Engineer: The target is an RNase H type-1 domain-containing protein from Juglandaceae, possibly just one domain of it, and the binder is an 80-residue minibinder.

Target: MMAEKNLDQCTNQASFPVVSWQAPPVDWFKINWDGAVDKAKGLIGIGVVIRDSFGQVIVAMRQGKKLYPDPLLAKSYGALQAVKVAWEIGLHQIILEGDSLQVTKALVEDREALSSSSMFWSEARFYLKLFAKWEVSHIRRNDNHIAHLLAKDALTIFDLIITMEDPLTCIAAFL

Starting binder: DDDEDIRRQVKKILGTGNFDRLADFLDNKGHFVVKYRRRIEKKYRKRFLRILEIMDEILEANPQLSKRLLRVVRKIIRLM

The predicted pose of the binder on its target:
Amino acid sequence: MMAEKNLDQCTNQASFPVVSWQAPPVDWFKINWDGAVDKAKGLIGIGVVIRDSFGQVIVAMRQGKKLYPDPLLAKSYGALQAVKVAWEIGLHQIILEGDSLQVTKALVEDREALSSSSMFWSEARFYLKLFAKWEVSHIRRNDNHIAHLLAKDALTIFDLIITMEDPLTCIAAFL
Amino acid sequence: DDDEDIRRQVKKILGTGNFDRLADFLDNKGHFVVKYRRRIEKKYRKRFLRILEIMDEILEANPQLSKRLLRVVRKIIRLM
């Protein structure tokens, strides 16, 4: 199927269309995240989007931060922030999903490493183990488009901004 | 009127009878909104509060529905 839907798919429908992103099972939530860098400004940007089994966005997060602008570091920090937000909003069953094979593998592996990136994914793994059920999934950049756009947009802010969908829409979908 | 629309939708939600699930959902979301109030748009926070106020009115008038849900709604309203 063609990619023409990327232009205006940001408003999102419950049935994320012919792109390979898949809504999670009933009672599960899918957290897509990405990290972006601006090397000239020494910034990273984090984008997180959380969707329910109908594909409805529940929470979106943008966070800009002064941190060494390395893509692996940005994606590792982003994974930690994504899991923390999901935990704090009270989710019990999650799929954490991103376009970094290295970070997604590191989140499920139980190995030692000593770097700034590994400290972030190790802490993210600690949070993952707090959930009743959790999975980590790798997807292609094109299928992680919303999180990518949020991460890029976050490069223009120096703080954390949380956007939540209309409360009545989310409640109706939850029940 | 926006309040009339909210009331209609709240009545539909309460009509599902899923009170314990709704109470759990609102408890988690409410505390999240309170914790991050400075990070969440004021427009969203005002609308969320108005929804809770209308839900409180309906639950107070219909105490047989769920005492637990009413307690959670009132708790979140007080924290906001």

Where is the site?

Analyst: It centers on the target's strand from Leu160 to Met164 and helix from Pro167 to Phe174, with Val85, Glu88 and Ile89 alongside. It is largely hydrophobic, bordered by acidic residues. All the complexes are models, so every binding outcome is a prediction.

Engineer: With the starting binder as the parent sequence, what do I40T and I51D do?

Analyst: Ile40, in a binder loop, rests on target Ile162 and Met164, while Ile51, in the third helix, meets target Pro167 and Leu168. The design is far inferior by the score, with no reliable placement. Polar groups probably suit these greasy surfaces poorly.

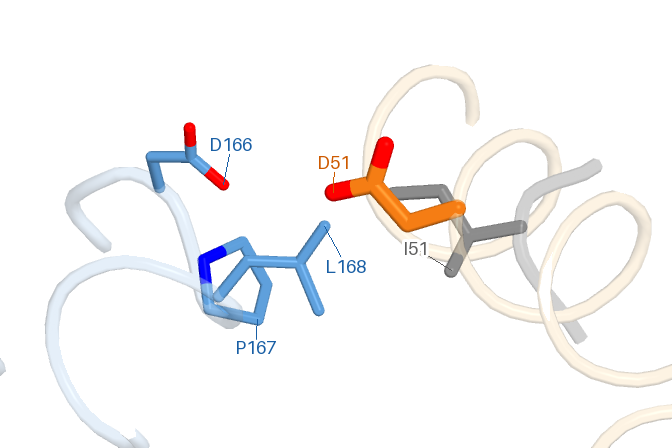
I51D near target Asp166, Pro167 and Leu168, with the old side chain gray, the new one orange and target residues blue. These views use one predicted model apiece and draw its polar contacts as dashes; some don't hold up in repeat predictions, and the text doesn't count them.

Engineer: What about Y44A with I51L?

Analyst: Tyr44, also in the third helix, covers target Met164 and Pro167, and Ile51 adjoins it on Pro167. By the score this pair is far inferior, and the binding mode is uncertain. Alanine may leave a gap, though leucine's different branching could also matter.

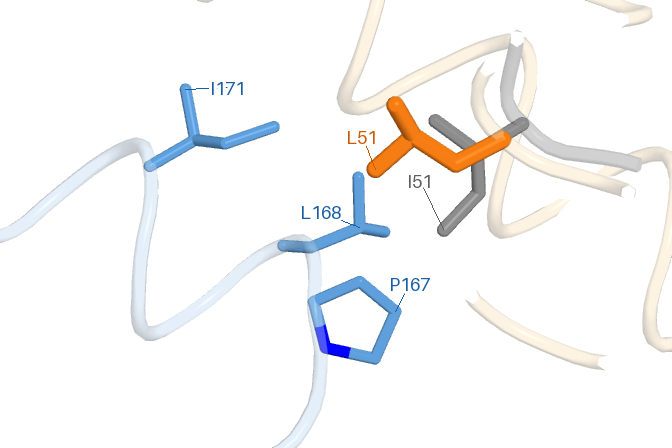
I51L near target Pro167, Leu168 and Ile171.

Engineer: And V10A with R21Q?

Analyst: Val10, in the first helix, only grazes target Leu168. Arg21, in the second, hydrogen-bonds to the backbone of target Phe174. The result is far inferior by the score, without a dependable arrangement. Glutamine may lack the reach, or alanine may loosen the binder's own packing.

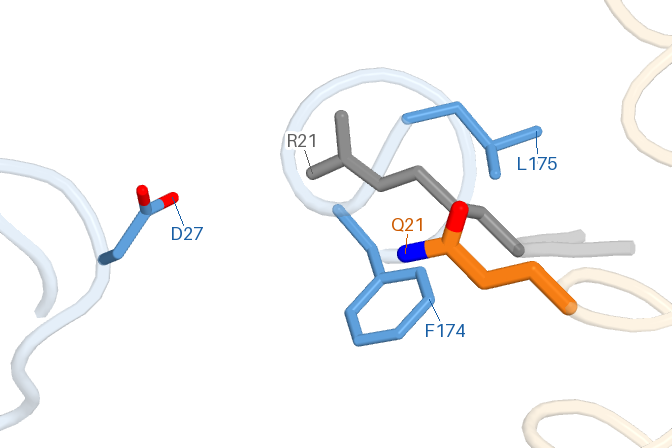
R21Q near target Asp27, Phe174 and Leu175.

Engineer: How do R39I and F48Y fare?

Analyst: Arg39, ending the second helix, forms a salt bridge with target Asp159, leans on Leu160 and bonds backbone to backbone with Ile162. Phe48, in the third helix, lies on target Pro167. This design is inferior by the score. Ile39 touches Leu160 and Ile162, and Tyr48 keeps Pro167, but the salt bridge and backbone bond disappear, a plausible cost.

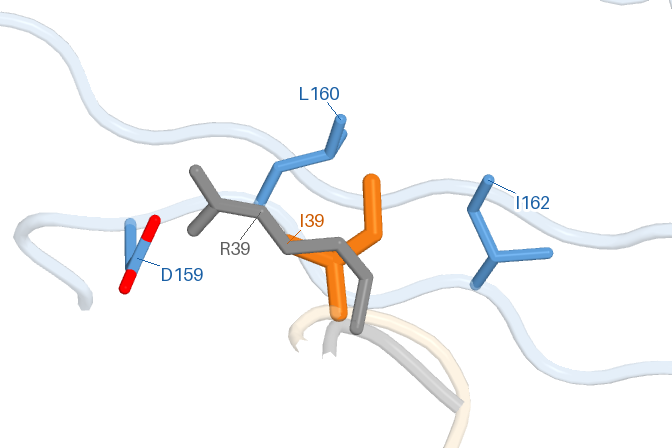
R39I near target Asp159, Leu160 and Ile162.

Engineer: Suppose the substitutions are R39M and I40F?

Analyst: Both residues sit along the target strand, Arg39 reaching Asp159 and Ile40 meeting Ile162 and Met164. The score marks the design far inferior, and no convincing complex emerges. Methionine cannot form the salt bridge, and phenylalanine may crowd the strand.

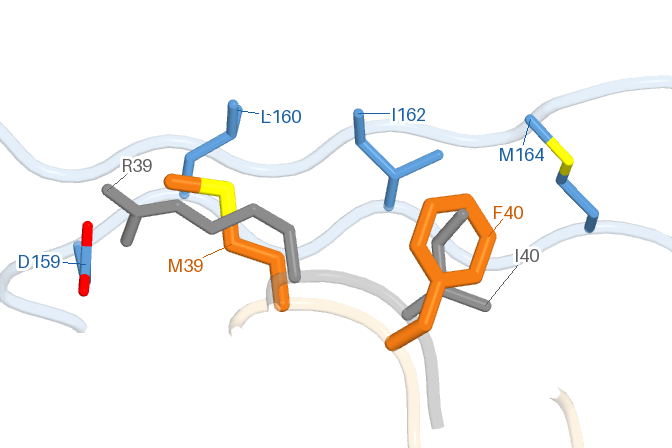
R39M and I40F near target Asp159, Leu160, Ile162 and Met164.

Engineer: What happens with Y44N and F48I?

Analyst: The binder's two rings share target Pro167, with Tyr44 also on Met164. Replacing both is far inferior by the score and leaves the docking unresolved. Aromatic faces stack well on proline, which smaller side chains probably cannot match.

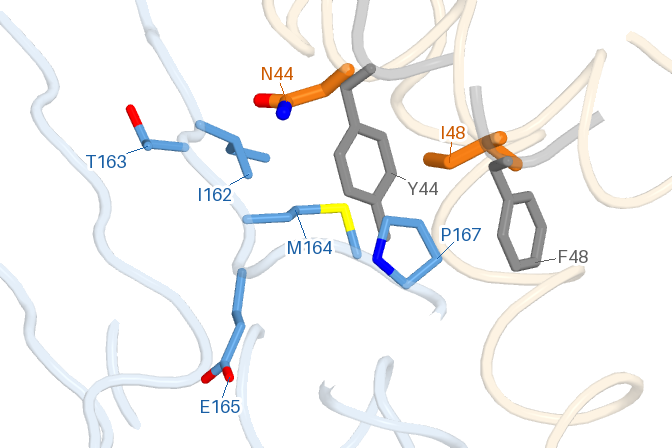
Y44N and F48I near target Ile162, Thr163, Met164, Glu165 and Pro167.

Engineer: How about F25L with Y44K?

Analyst: Phe25, in the second helix, nestles against target Cys170, Ile171 and Phe174, while Tyr44 spans Met164 and Pro167. The design comes out far inferior by the score, with no trustworthy placement. Leucine offers less surface, and lysine may bring charge onto a hydrophobic patch.

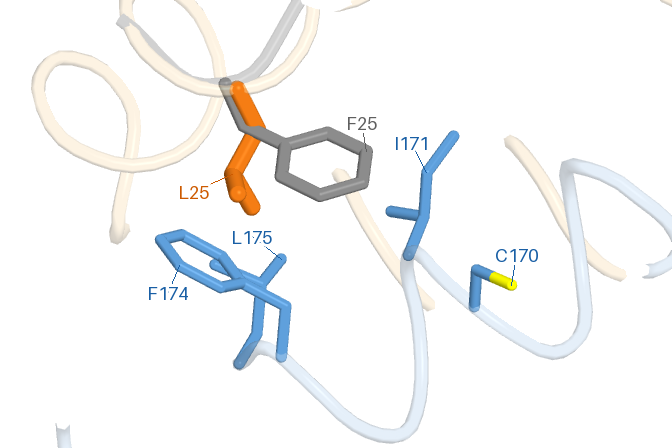
F25L, overlaid on the parent sequence's pose, near target Cys170, Ile171, Phe174 and Leu175.

Engineer: And F25L paired with F48L?

Analyst: These rings lie on the target helix, Phe25 around Ile171 and Phe48 on Pro167. By the score, the design is inferior. Leu25 keeps Ile171 and Phe174 but loses Cys170, and Leu48 stays on Pro167. Binder Arg21, Leu26 and Arg47 pick up target Leu175, Ile171 and Pro167, respectively, apparently without compensating. The milder drop hints that Y44K weighs heavily in the previous design.

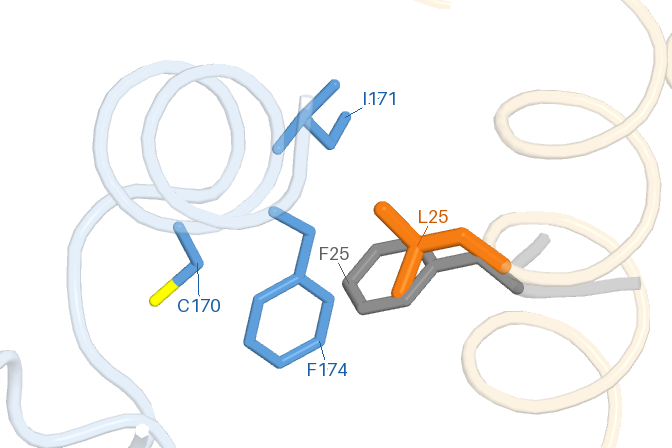
F25L near target Cys170, Ile171 and Phe174.

Engineer: What does Y44L do alongside I51L?

Analyst: Tyr44 and Ile51 together cover target Met164, Pro167 and Leu168. The double leucine is far inferior by the score, its position on the target unclear. Shape may matter beyond hydrophobicity, although I51L accompanies both Y44A and Y44L, so their effects cannot be separated.

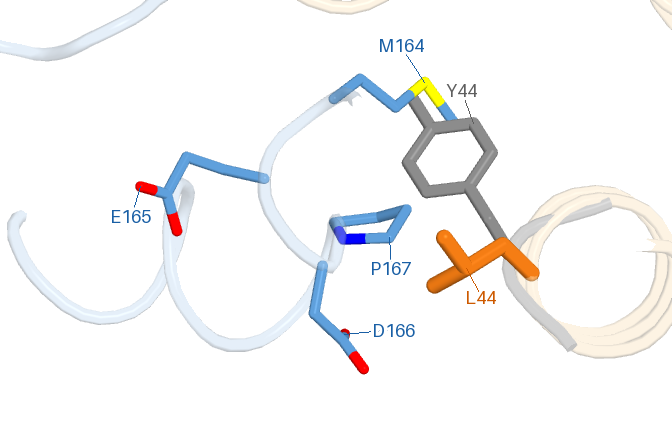
Y44L near target Met164, Glu165, Asp166 and Pro167.

Engineer: What of Y36V with I40M?

Analyst: Tyr36, in the second helix, hydrogen-bonds to target Glu88 and lies against it and Ile162. Ile40 shares Ile162. This design scores as far inferior, and the model finds no secure fit. Valine lacks tyrosine's hydroxyl and reach, and flexible methionine may fit the strand less snugly.

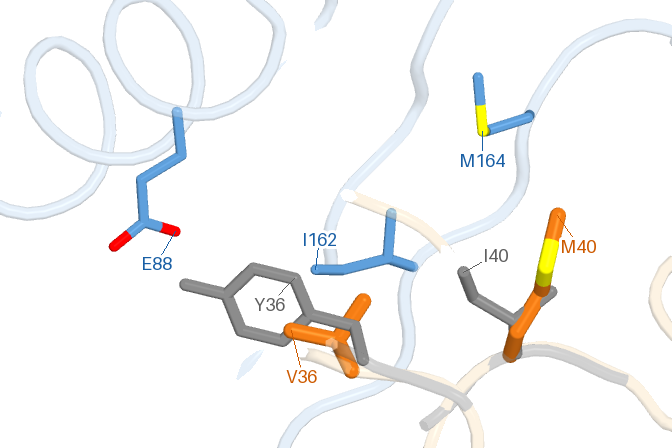
Y36V and I40M near target Glu88, Ile162 and Met164.

Engineer: How do K29F and I51V compare?

Analyst: Lys29, in the second helix, touches target Met164, and Ile51 meets Pro167 and Leu168. The design is far superior by the score and becomes the parent sequence. Phe29 reaches Ile89, Met164 and Cys170, while Val51 retains only Leu168. Binder Arg21, Tyr44 and Arg47 gain target Leu175, Asp166 and Pro167, respectively. A ring filling a hydrophobic hollow is a likely explanation, but neither substitution appears alone.

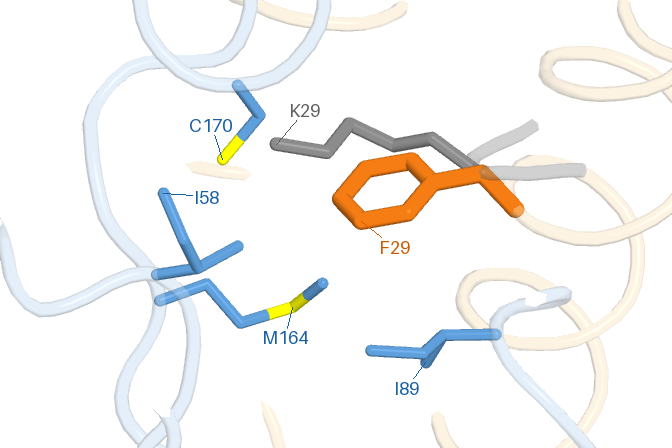
K29F near target Ile58, Ile89, Met164 and Cys170.

Engineer: From that parent sequence, what about F25S and K35E?

Analyst: Phe25 covers target Cys170, Ile171 and Phe174, and Lys35, in the second helix, forms a salt bridge with target Glu88. The pair is inferior by the score. Ser25 keeps only Phe174, which binder Phe29 now also touches, and Glu35 has no stable partner. Lost packing and repulsion from Glu88 could both contribute.

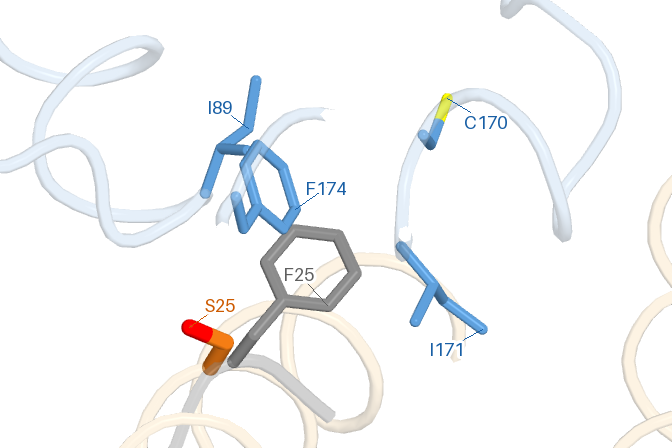
F25S near target Ile89, Cys170, Ile171 and Phe174.

Engineer: What does F32Q do alone?

Analyst: Phe32, midway along the second helix, sits among target Val85, Glu88, Ile89, Ile162 and Met164. Glutamine here is far inferior by the score, with no credible docking. The ring probably anchors the binder between target helix and strand, where a polar amide is a poor replacement.

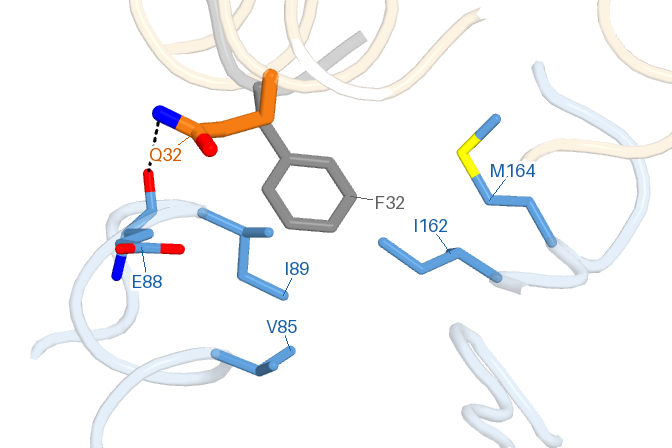
F32Q near target Val85, Glu88, Ile89, Ile162 and Met164.

Engineer: And N18K?

Analyst: Asn18, in the loop before the second helix, just brushes target Leu175. By the score this design is superior, so it becomes the parent sequence. Lys18 lies against Leu175 and hydrogen-bonds to its backbone. The longer side chain presumably spans a gap that asparagine cannot.

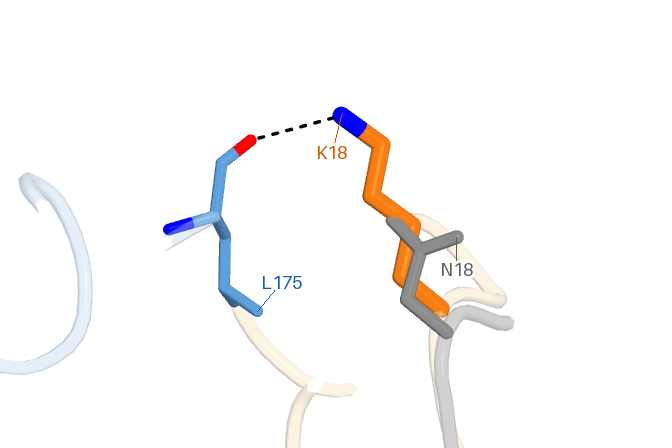
N18K near target Leu175.

Engineer: What follows from R47D?

Analyst: Arg47, in the third helix, rests on target Asp166 and Pro167 and forms a salt bridge with Asp166. The substitution is inferior by the score. Asp47 touches only Pro167, and exchanging an attractive charge for a repulsive one probably hurts.

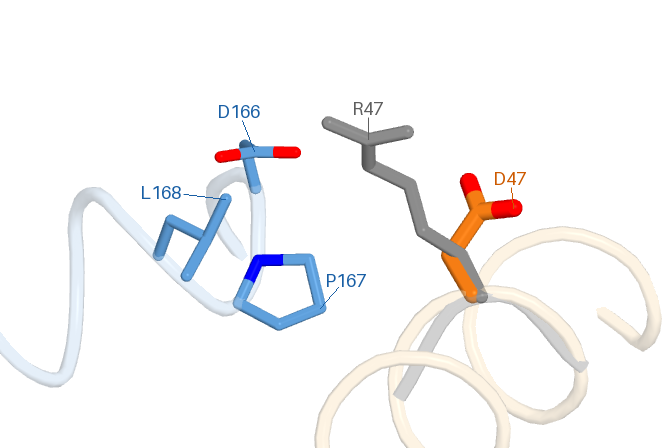
R47D near target Asp166, Pro167 and Leu168.

Engineer: How about L22W with Y44Q?

Analyst: Leu22, in the second helix, touches target Leu175, and Tyr44 covers Met164, Asp166 and Pro167. The score rates this design far inferior. Trp22 adds Ile171, while Gln44 keeps only Met164, hydrogen-bonding to its backbone. Binder Phe29 loses target Cys170, and Phe32 loses Met164. Either the added bulk or the missing tyrosine ring may unsettle the central packing.

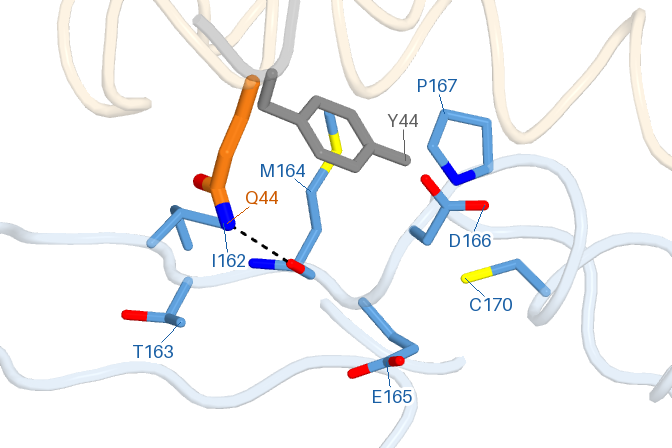
Y44Q near target Ile162, Thr163, Met164, Glu165, Asp166, Pro167 and Cys170.

Engineer: And R47M?

Analyst: Arg47 again starts against target Pro167, paired with Asp166. Methionine is far inferior by the score. It touches Asp166, Pro167 and Leu168 but makes no salt bridge, and binder Phe32 loses target Met164. Both replacements suggest the positive charge matters, though the contacts do not clearly explain why methionine costs more than aspartate.

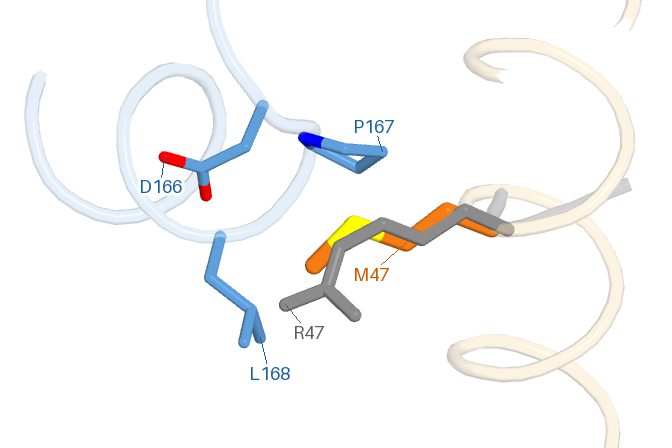
R47M near target Asp166, Pro167 and Leu168.

Engineer: Which design is best overall?

Analyst: The one carrying N18K, K29F and I51V. It is far superior to the start by the score, with a confidently predicted interface.

Final binder: DDDEDIRRQVKKILGTGKFDRLADFLDNFGHFVVKYRRRIEKKYRKRFLRVLEIMDEILEANPQLSKRLLRVVRKIIRLM

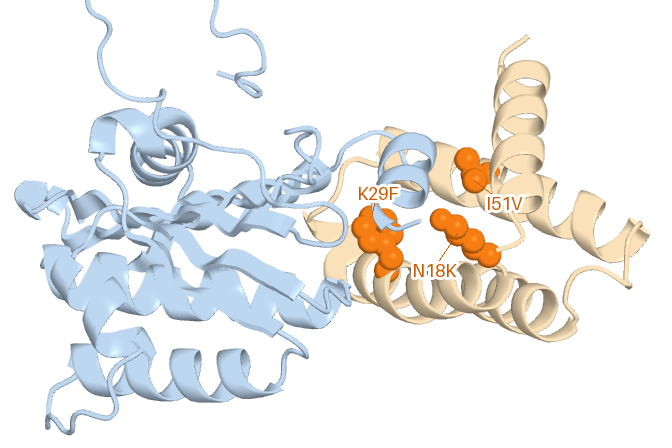
The final complex, with the target pale blue, the binder pale orange and side chains that differ from the start as orange spheres.

Engineer: So what does this target want from a binder?

Analyst: The predictions favor an aromatic center: binder Phe32 between target Ile89 and Ile162, Phe29 against Met164 and Cys170, Phe25 on Ile171 and Phe174, and Tyr44 and Phe48 over Pro167. Branched hydrophobic side chains complete it, with Ile40 on the target strand and Val51 on Leu168.

At the rim, they favor long, positive side chains: binder Arg47 for target Asp166, Arg39 for Asp159, Lys35 for Glu88, and Lys18 and Arg21 for the backbone of Leu175 and Phe174. Binder Tyr36 supplies a hydrogen bond to target Glu88.

They disfavor shrinking the central rings, placing polar groups on the hydrophobic patch, and removing or reversing the rim's charges. Positions 18, 32 and 47 have the most direct evidence, since the other substitutions come in pairs.